# Substitutions in a minibinder against the At4g11521 Gnk2-homologous domain

The target was the Gnk2-homologous domain of the putative cysteine-rich receptor-like protein kinase At4g11521 from *Arabidopsis thaliana*.

Target sequence: QTCFNGYFKPNGTYDLNRRRILSSLASKVTAHNGFYSSTIGQNPNQMFIISMCIPGTKPERCSDCIKGSTDGLLRSCPNQTVGYVWPDCCMVRYSNISF

Starting minibinder sequence: MKEVKEFIKELKKIAKKFNKEEEKEEIRKFLKKYKKKFGLEKELEKVDVDKLFNIAKTQGKKSAHAAILARFGQFLIKKNPKLEKLFDKALSKI

The two are predicted to dock like this:
Amino acid sequence: QTCFNGYFKPNGTYDLNRRRILSSLASKVTAHNGFYSSTIGQNPNQMFIISMCIPGTKPERCSDCIKGSTDGLLRSCPNQTVGYVWPDCCMVRYSNISF
Amino acid sequence: MKEVKEFIKELKKIAKKFNKEEEKEEIRKFLKKYKKKFGLEKELEKVDVDKLFNIAKTQGKKSAHAAILARFGQFLIKKNPKLEKLFDKALSKI
Repeated sequence: QTCFNGYFKPNGTYDLNRRRILSSLASKVTAHNGFYSSTIGQNPNQMFIISMCIPGTKPERCSDCIKGSTDGLLRSCPNQTVGYVWPDCCMVRYSNISF
Repeated sequence: MKEVKEFIKELKKIAKKFNKEEEKEEIRKFLKKYKKKFGLEKELEKVDVDKLFNIAKTQGKKSAHAAILARFGQFLIKKNPKLEKLFDKALSKI
């Protein structure tokens, strides 16, 4: 897992945007055929999310991988504006840098 | 390493072409070329241009670009973990 770039205020708007999308990410990825990306919020608290599972991954395994990843990111990246992880069957990346 | 950087560069050009139905064939050829070049035909056989166009239509062309990077990156990083930073940088520059 990697935490990168600048810092945000815990419980500030960016952190709330981050926590909101990370908590629902597994259901959004499975509902979007294994790939989901979105933009949350507005400047200066805009956040960009991308997440996916390997094609053919069963929905339950996809969901478990993403939930484990988001839990890990929240623990490992307590206040960094970019966080990402690339486990075996999924990936999760949040960022304040647009794509 | 040179081949992955070339893939990222060529993908930037291809990702701007998610506009028209006839561009699907060019994108399909791009995917076939790099699946073969990286030996990922089996791993990526379910990555298809129709799903990528649906991503572009519903979530934007940058999301389709990110999807291609993520699909290839997942397997390439497995083979060479040092590529992780290269793919994160590429995702930041879409």

All structures and binding effects described here were computed, and none was measured.

## R71W, F75V and L91R

The starting design was the first template, the best design so far against which a variant was compared. Its Arg71 touched target Met52 and Pro55 and hydrogen-bonded to the Cys53 backbone, while Phe75 met target Ile54 and Leu91 met target Arg93. After R71W, F75V and L91R, the binder showed a predicted loss in affinity. The variant could not be placed reliably on the target, and no single substitution could be blamed.

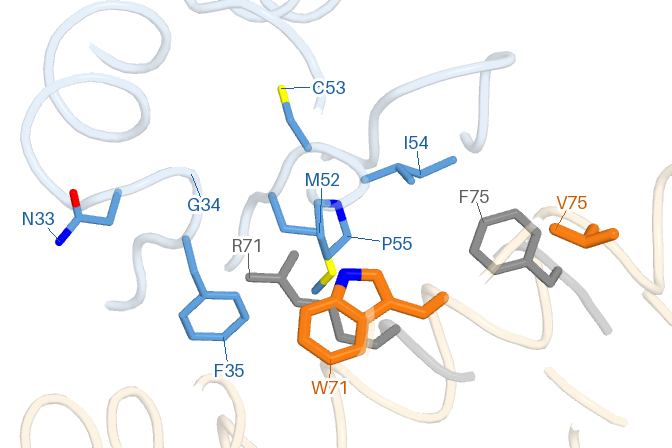
R71W and F75V near target Met52, Ile54 and Pro55, with old side chains gray, new ones orange and target residues blue. In every panel, a dashed line is a polar contact in that particular model; the discussion ignores those that don't recur across predictions.

## Q74F

Binder Gln74, in helix 4, lay against target Met52, Ile54 and Trp86 and hydrogen-bonded to the Pro87 and Cys90 backbone. Of the template and the Q74F variant, the better predicted binder was the variant, which became the template. Phe74 kept the nonpolar contacts and reached target Asp88 and Cys89. An aromatic ring probably suited this largely hydrophobic site enough to outweigh the lost hydrogen bonds, including that from binder Arg71 to target Cys53.

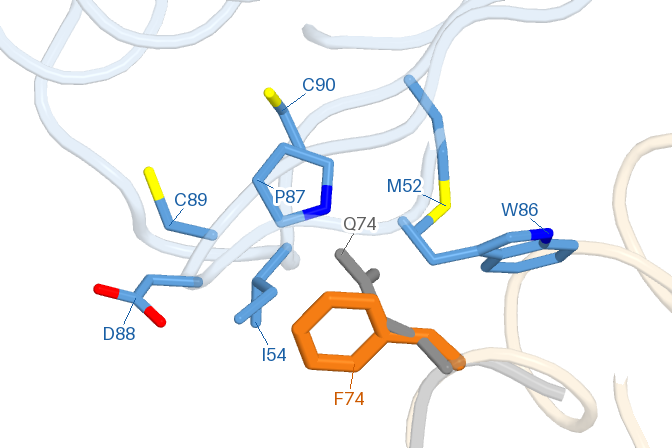
Q74F among target Met52, Ile54, Trp86 and Cys89.

## Q59E, G73P and I77L

Binder Gln59 hydrogen-bonded to target Ser37, while Gly73 grazed target Trp86 and Ile77 rested against it. The binder was altered by Q59E, G73P and I77L, and its modelled grip was greatly loosened. No dependable binding arrangement emerged. Proline may have distorted helix 4, although its effect was not isolated.

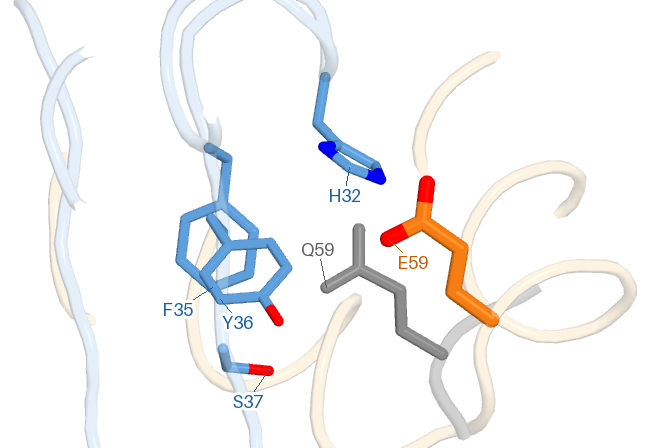
Q59E near target Tyr36 and Ser37, with the variant laid onto the template's pose.

## K78L

Binder Lys78, in helix 4, hydrogen-bonded to the backbone of target Pro87. K78L made for a worse predicted binder. Leu78 formed no lasting target contact, and binder Lys62 lost its bond to the target Phe99 backbone. The position probably benefited from a long hydrogen-bond donor, which leucine could not supply.

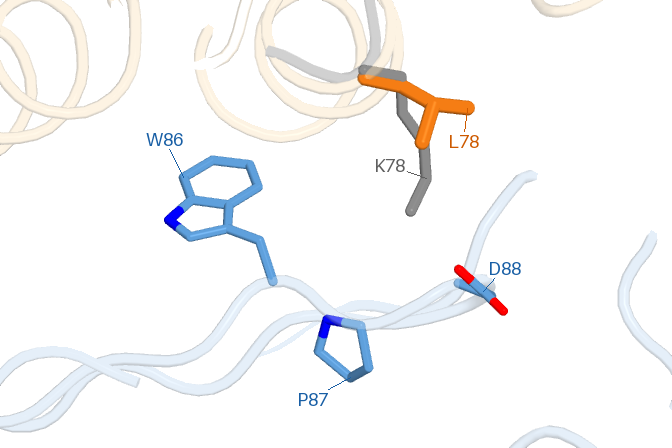
K78L beside target Trp86, Pro87 and Asp88.

## S63W

Binder Ser63, in helix 4, hydrogen-bonded to target Ser37. After S63W, the binder showed a large loss in computed affinity. Its position on the target became uncertain, plausibly because the bulky indole both removed the hydroxyl and crowded a close approach to the target strand.

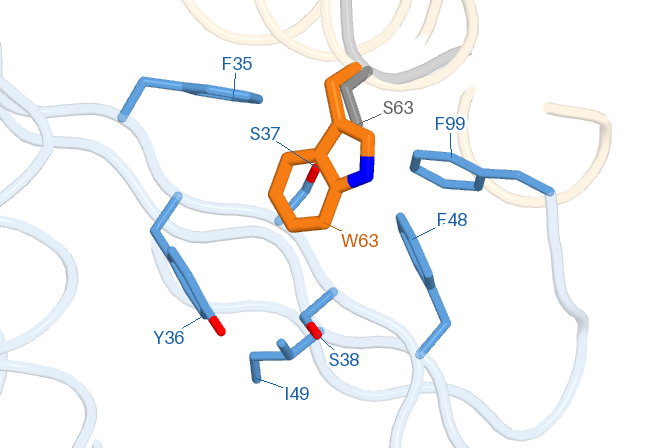
S63W near target Phe35, Ser37 and Phe48, with the variant laid onto the template's pose.

## K51Y, A66L and L91F

Binder Lys51 had no steady partner, Ala66 only brushed target Phe35 and Ile50, and Leu91 touched target Arg93. Between the template and the variant carrying K51Y, A66L and L91F, the predictions favored the variant, which was carried forward.

Tyr51 lay against target Asn33 and hydrogen-bonded to its backbone. Leu66 reached target Ile50 and Phe99, and Phe91 met target Ile50, Trp86, Met91 and Arg93. Binder Gln59 traded its bond to the target Ser37 side chain for contacts with His32, Tyr36 and the Phe35 backbone. Fuller coverage of nonpolar surface probably helped, but the individual contributions were not separated.

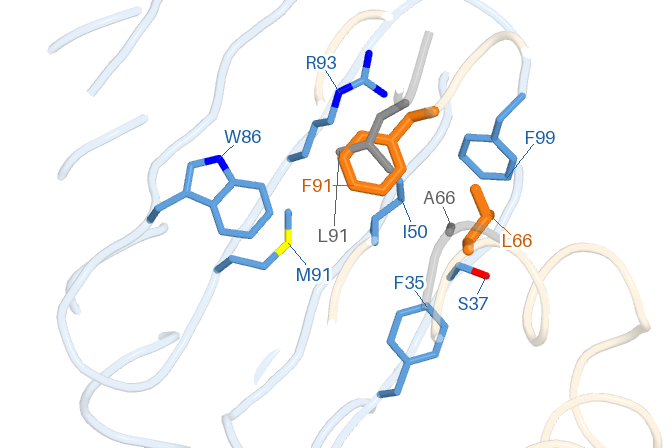
L91F and A66L near target Ile50, Trp86, Met91, Arg93 and Phe99.

## G73S

Binder Gly73, in helix 4, made only glancing contact with target Trp86. The G73S substitution sharply weakened the predicted grip. Ser73 likewise only grazed Trp86, while binder Glu84 lost contact with that residue and gained a hydrogen bond to target Tyr84. These small shifts did not explain so large a loss. There may have been little room for a side chain, consistent with the earlier variant containing Pro73.

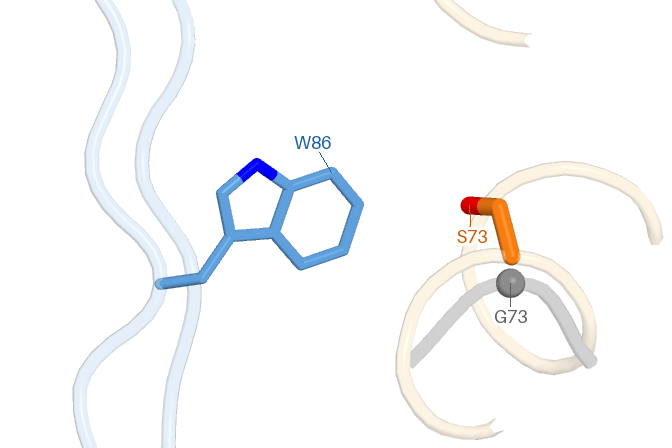
G73S next to target Trp86.

## Q59L

Binder Gln59, in helix 3, touched target His32 and Tyr36 and hydrogen-bonded to the backbone of Phe35 and Ser37. Q59L made for a far worse binder in the predictions, and no reliable complex was obtained. The exposed target backbone probably needed an amide that could both donate and accept hydrogen bonds. Leucine does neither, and the glutamate tried earlier normally only accepts.

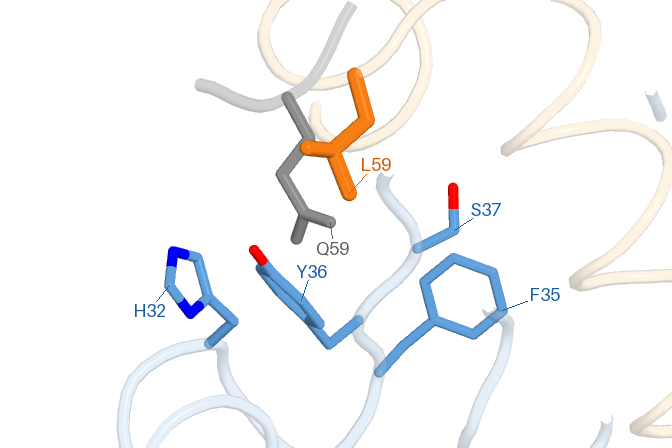
Q59L beside target His32, Phe35, Tyr36 and Ser37.

## L66I, R71I and D88G

Binder Leu66 touched target Ile50 and Phe99, and Arg71 now bonded to the backbone of target Gly34 and Cys53. Binder Asp88 met target Phe4 and Tyr84 and formed a salt bridge with Arg93. After L66I, R71I and D88G, predicted affinity fell steeply. Both isoleucines kept their predecessors' nonpolar contacts, but the bonds from position 71 disappeared, Gly88 had no steady partner, and binder Tyr51 left target Asn33 for Pro55. The combined loss of polar anchors was a likely cause.

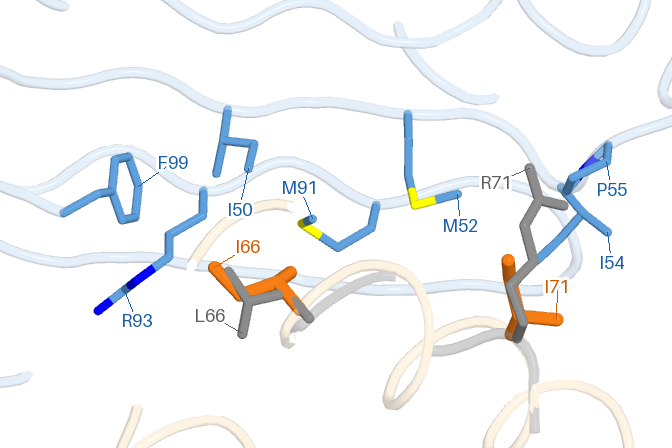
R71I and L66I near target Ile50, Met52, Pro55 and Phe99, with the template laid onto the new pose.

## F91M

Binder Phe91, in helix 5, sat against target Ile50, Trp86, Met91 and Arg93. Of the template and the F91M variant, the template was expected to bind better. The methionine reached the same residues, and binder Lys62 and Ser92 even gained hydrogen bonds, so the contacts alone did not explain the loss. A flat, rigid ring may have filled the site better than a flexible chain.

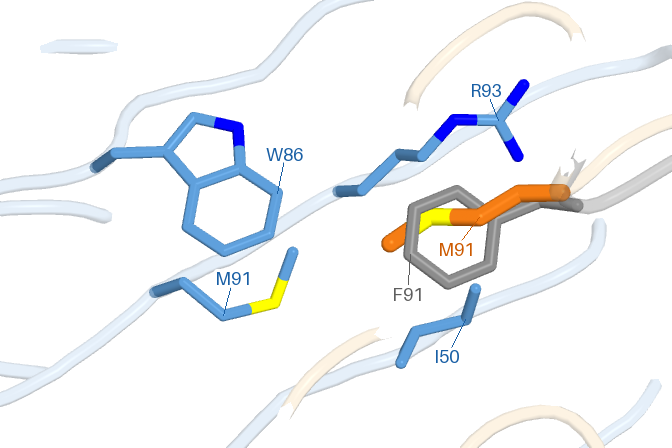
F91M among target Ile50, Trp86, Met91 and Arg93.

## S92E

Binder Ser92, in helix 5, lightly touched target Ile97, Ser98 and Phe99. With S92E, the modelled grip stayed about as it was, and the template was retained. Glu92 formed a salt bridge with target Arg93 and met Ile97. The new ion pair may have added little because binder Asp88 already engaged that arginine.

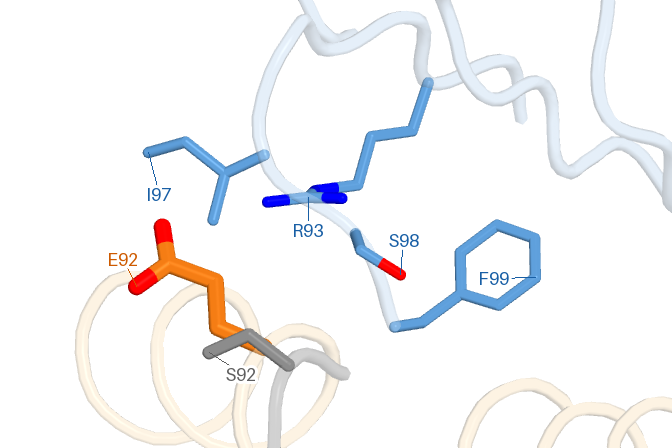
S92E near target Arg93 and Ile97.

## R71Y

Binder Arg71, in helix 4, lay across target Met52 and Pro55 and hydrogen-bonded to the Gly34 and Cys53 backbone. R71Y made for a better predicted binder and was adopted. Tyr71 gave up the Cys53 bond, kept the other contacts and added target Phe35. Tyrosine probably suited the site by combining a ring for the nonpolar surface with a hydroxyl for Gly34. The tryptophan tried earlier was bulkier, but had been accompanied by other substitutions.

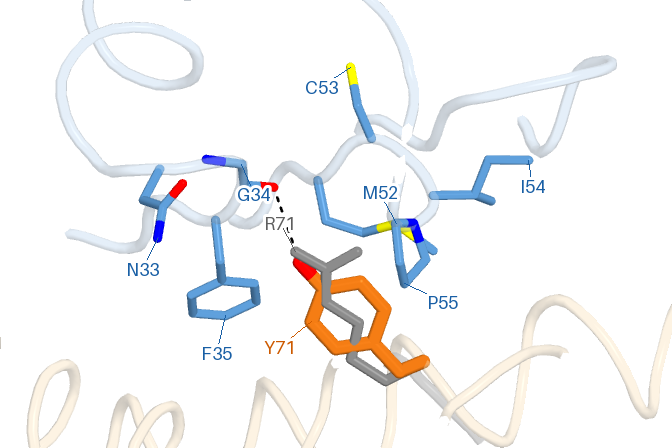
R71Y near target Gly34, Phe35, Met52 and Pro55.

## K62Y, Y71F and E84R

Binder Lys62 touched target Phe99, Tyr71 bonded to target Gly34, and Glu84 lay against target Tyr84 and Trp86. After K62Y, Y71F and E84R, computed affinity was far below the template's. Tyr62 found no stable partner, Phe71 kept its nonpolar contacts without the hydrogen bond, and Arg84 lost Trp86. Any of these changes could have contributed, and new contacts from binder Lys46 and Val47 to the target loop at Pro55 and Gly56 did not compensate.

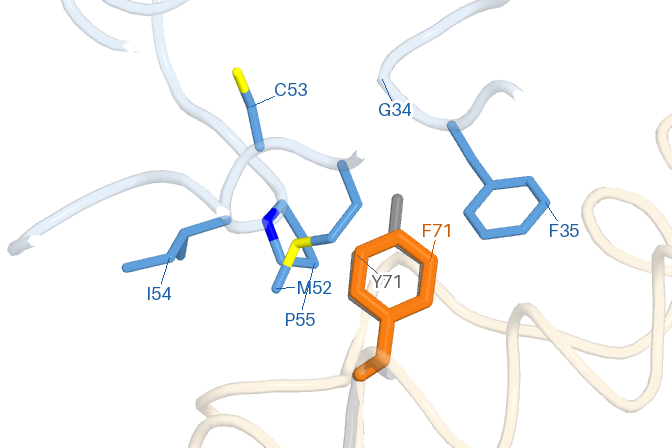
Y71F near target Gly34, Phe35, Met52 and Pro55.

## L11V, E23A and I94V

Binder Leu11 in helix 1, Glu23 in helix 2 and the terminal Ile94 had no persistent target contacts in the template. Compared with it, the variant carrying L11V, E23A and I94V was the better predicted binder and became the new template. Val11 and Ala23 made no steady target contact either. Val94 met target Phe99 as binder Lys62 drew away from it, and binder Ser92 hydrogen-bonded to target Arg93. A better-seated C terminus may have helped, though effects on the binder's own fold could not be excluded.

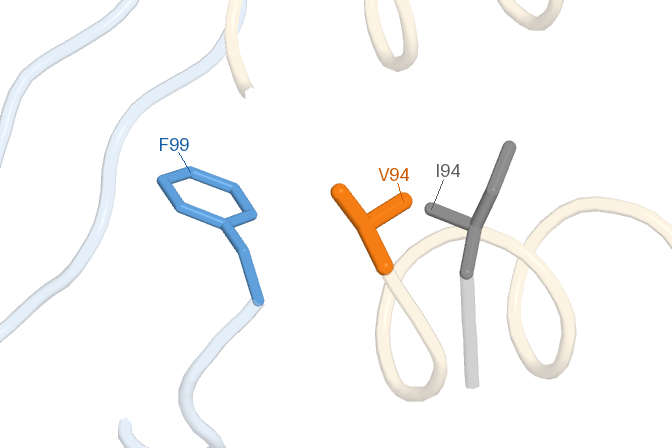
I94V beside target Phe99.

## L66W, I77V and F91E

Binder Leu66 touched target Ile50 and Phe99, Ile77 met target Trp86, and Phe91 covered target Ile50, Trp86, Met91 and Arg93. The binder was altered by L66W, I77V and F91E, and its predicted grip was much loosened. Trp66 touched target Ser37, Phe48 and Ile50 but not Phe99, and Val77 no longer reached Trp86. Glu91 made only a salt bridge with Arg93, which probably could not replace the lost hydrophobic packing.

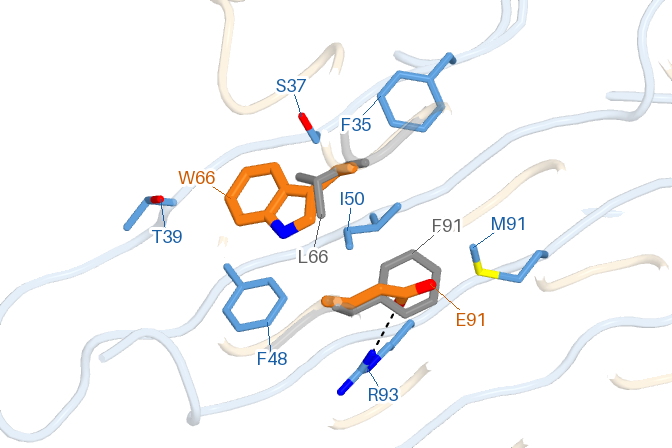
L66W and F91E near target Phe48, Ile50, Met91 and Arg93.

## K62L

Binder Lys62, in helix 4, by now only skimmed target Phe99. K62L left predicted binding essentially unchanged and was not adopted. Leu62 rested against Phe99, perhaps to little effect because binder Leu66 and Val94 already touched that residue.

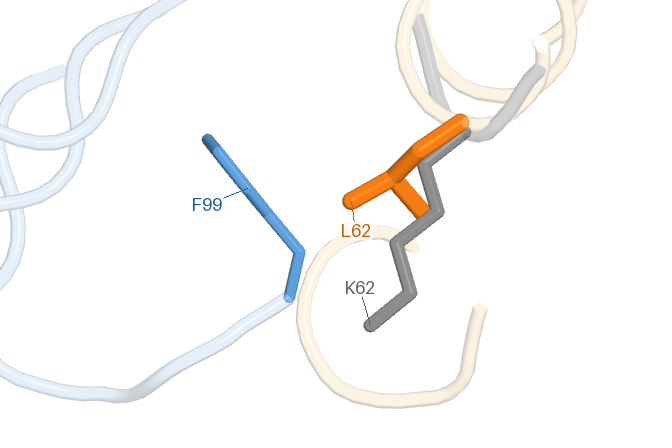
K62L beside target Phe99.

## Final design and the target's preferences

The best design carried L11V, E23A, K51Y, A66L, R71Y, Q74F, L91F and I94V. It was predicted to bind far better than the starting design, with a confidently modelled interface.

Final sequence: MKEVKEFIKEVKKIAKKFNKEEAKEEIRKFLKKYKKKFGLEKELEKVDVDYLFNIAKTQGKKSAHLAILAYFGFFLIKKNPKLEKLFDKAFSKV

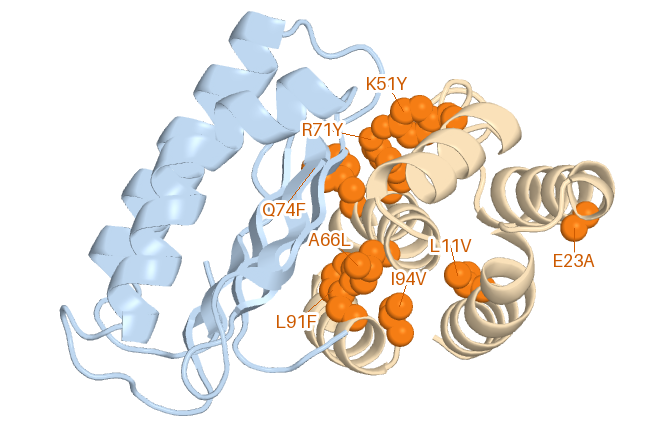
The final complex, with the target pale blue, the binder pale orange and side chains that differ from the start as orange spheres.

The predictions favored aromatic coverage of the target's hydrophobic face around Phe35, Ile50, Met52, Ile54 and Trp86. Tyrosine at binder position 71 and phenylalanine at 74 and 91 were each supported by a single substitution. Binder Ile55, Leu66, Ala67, Phe75, Ile77 and Val94 completed the nonpolar surface, although their roles were not isolated.

Around that surface, the predictions favored polar groups matched to the target: an amide at binder position 59 for the Phe35 and Ser37 backbone, a small hydroxyl at 63 for Ser37, and lysine over leucine at 78. Binder Tyr51 at target Asn33 and Asp88 at target Arg93 also belonged to the best design, but were changed only in combinations.

The predictions argued against replacing binder Gly73, adding bulk at 63, making 59 or 78 hydrophobic, and giving up the ring at 91. An extra salt bridge from position 92 or a nonpolar contact from 62 brought no clear predicted gain.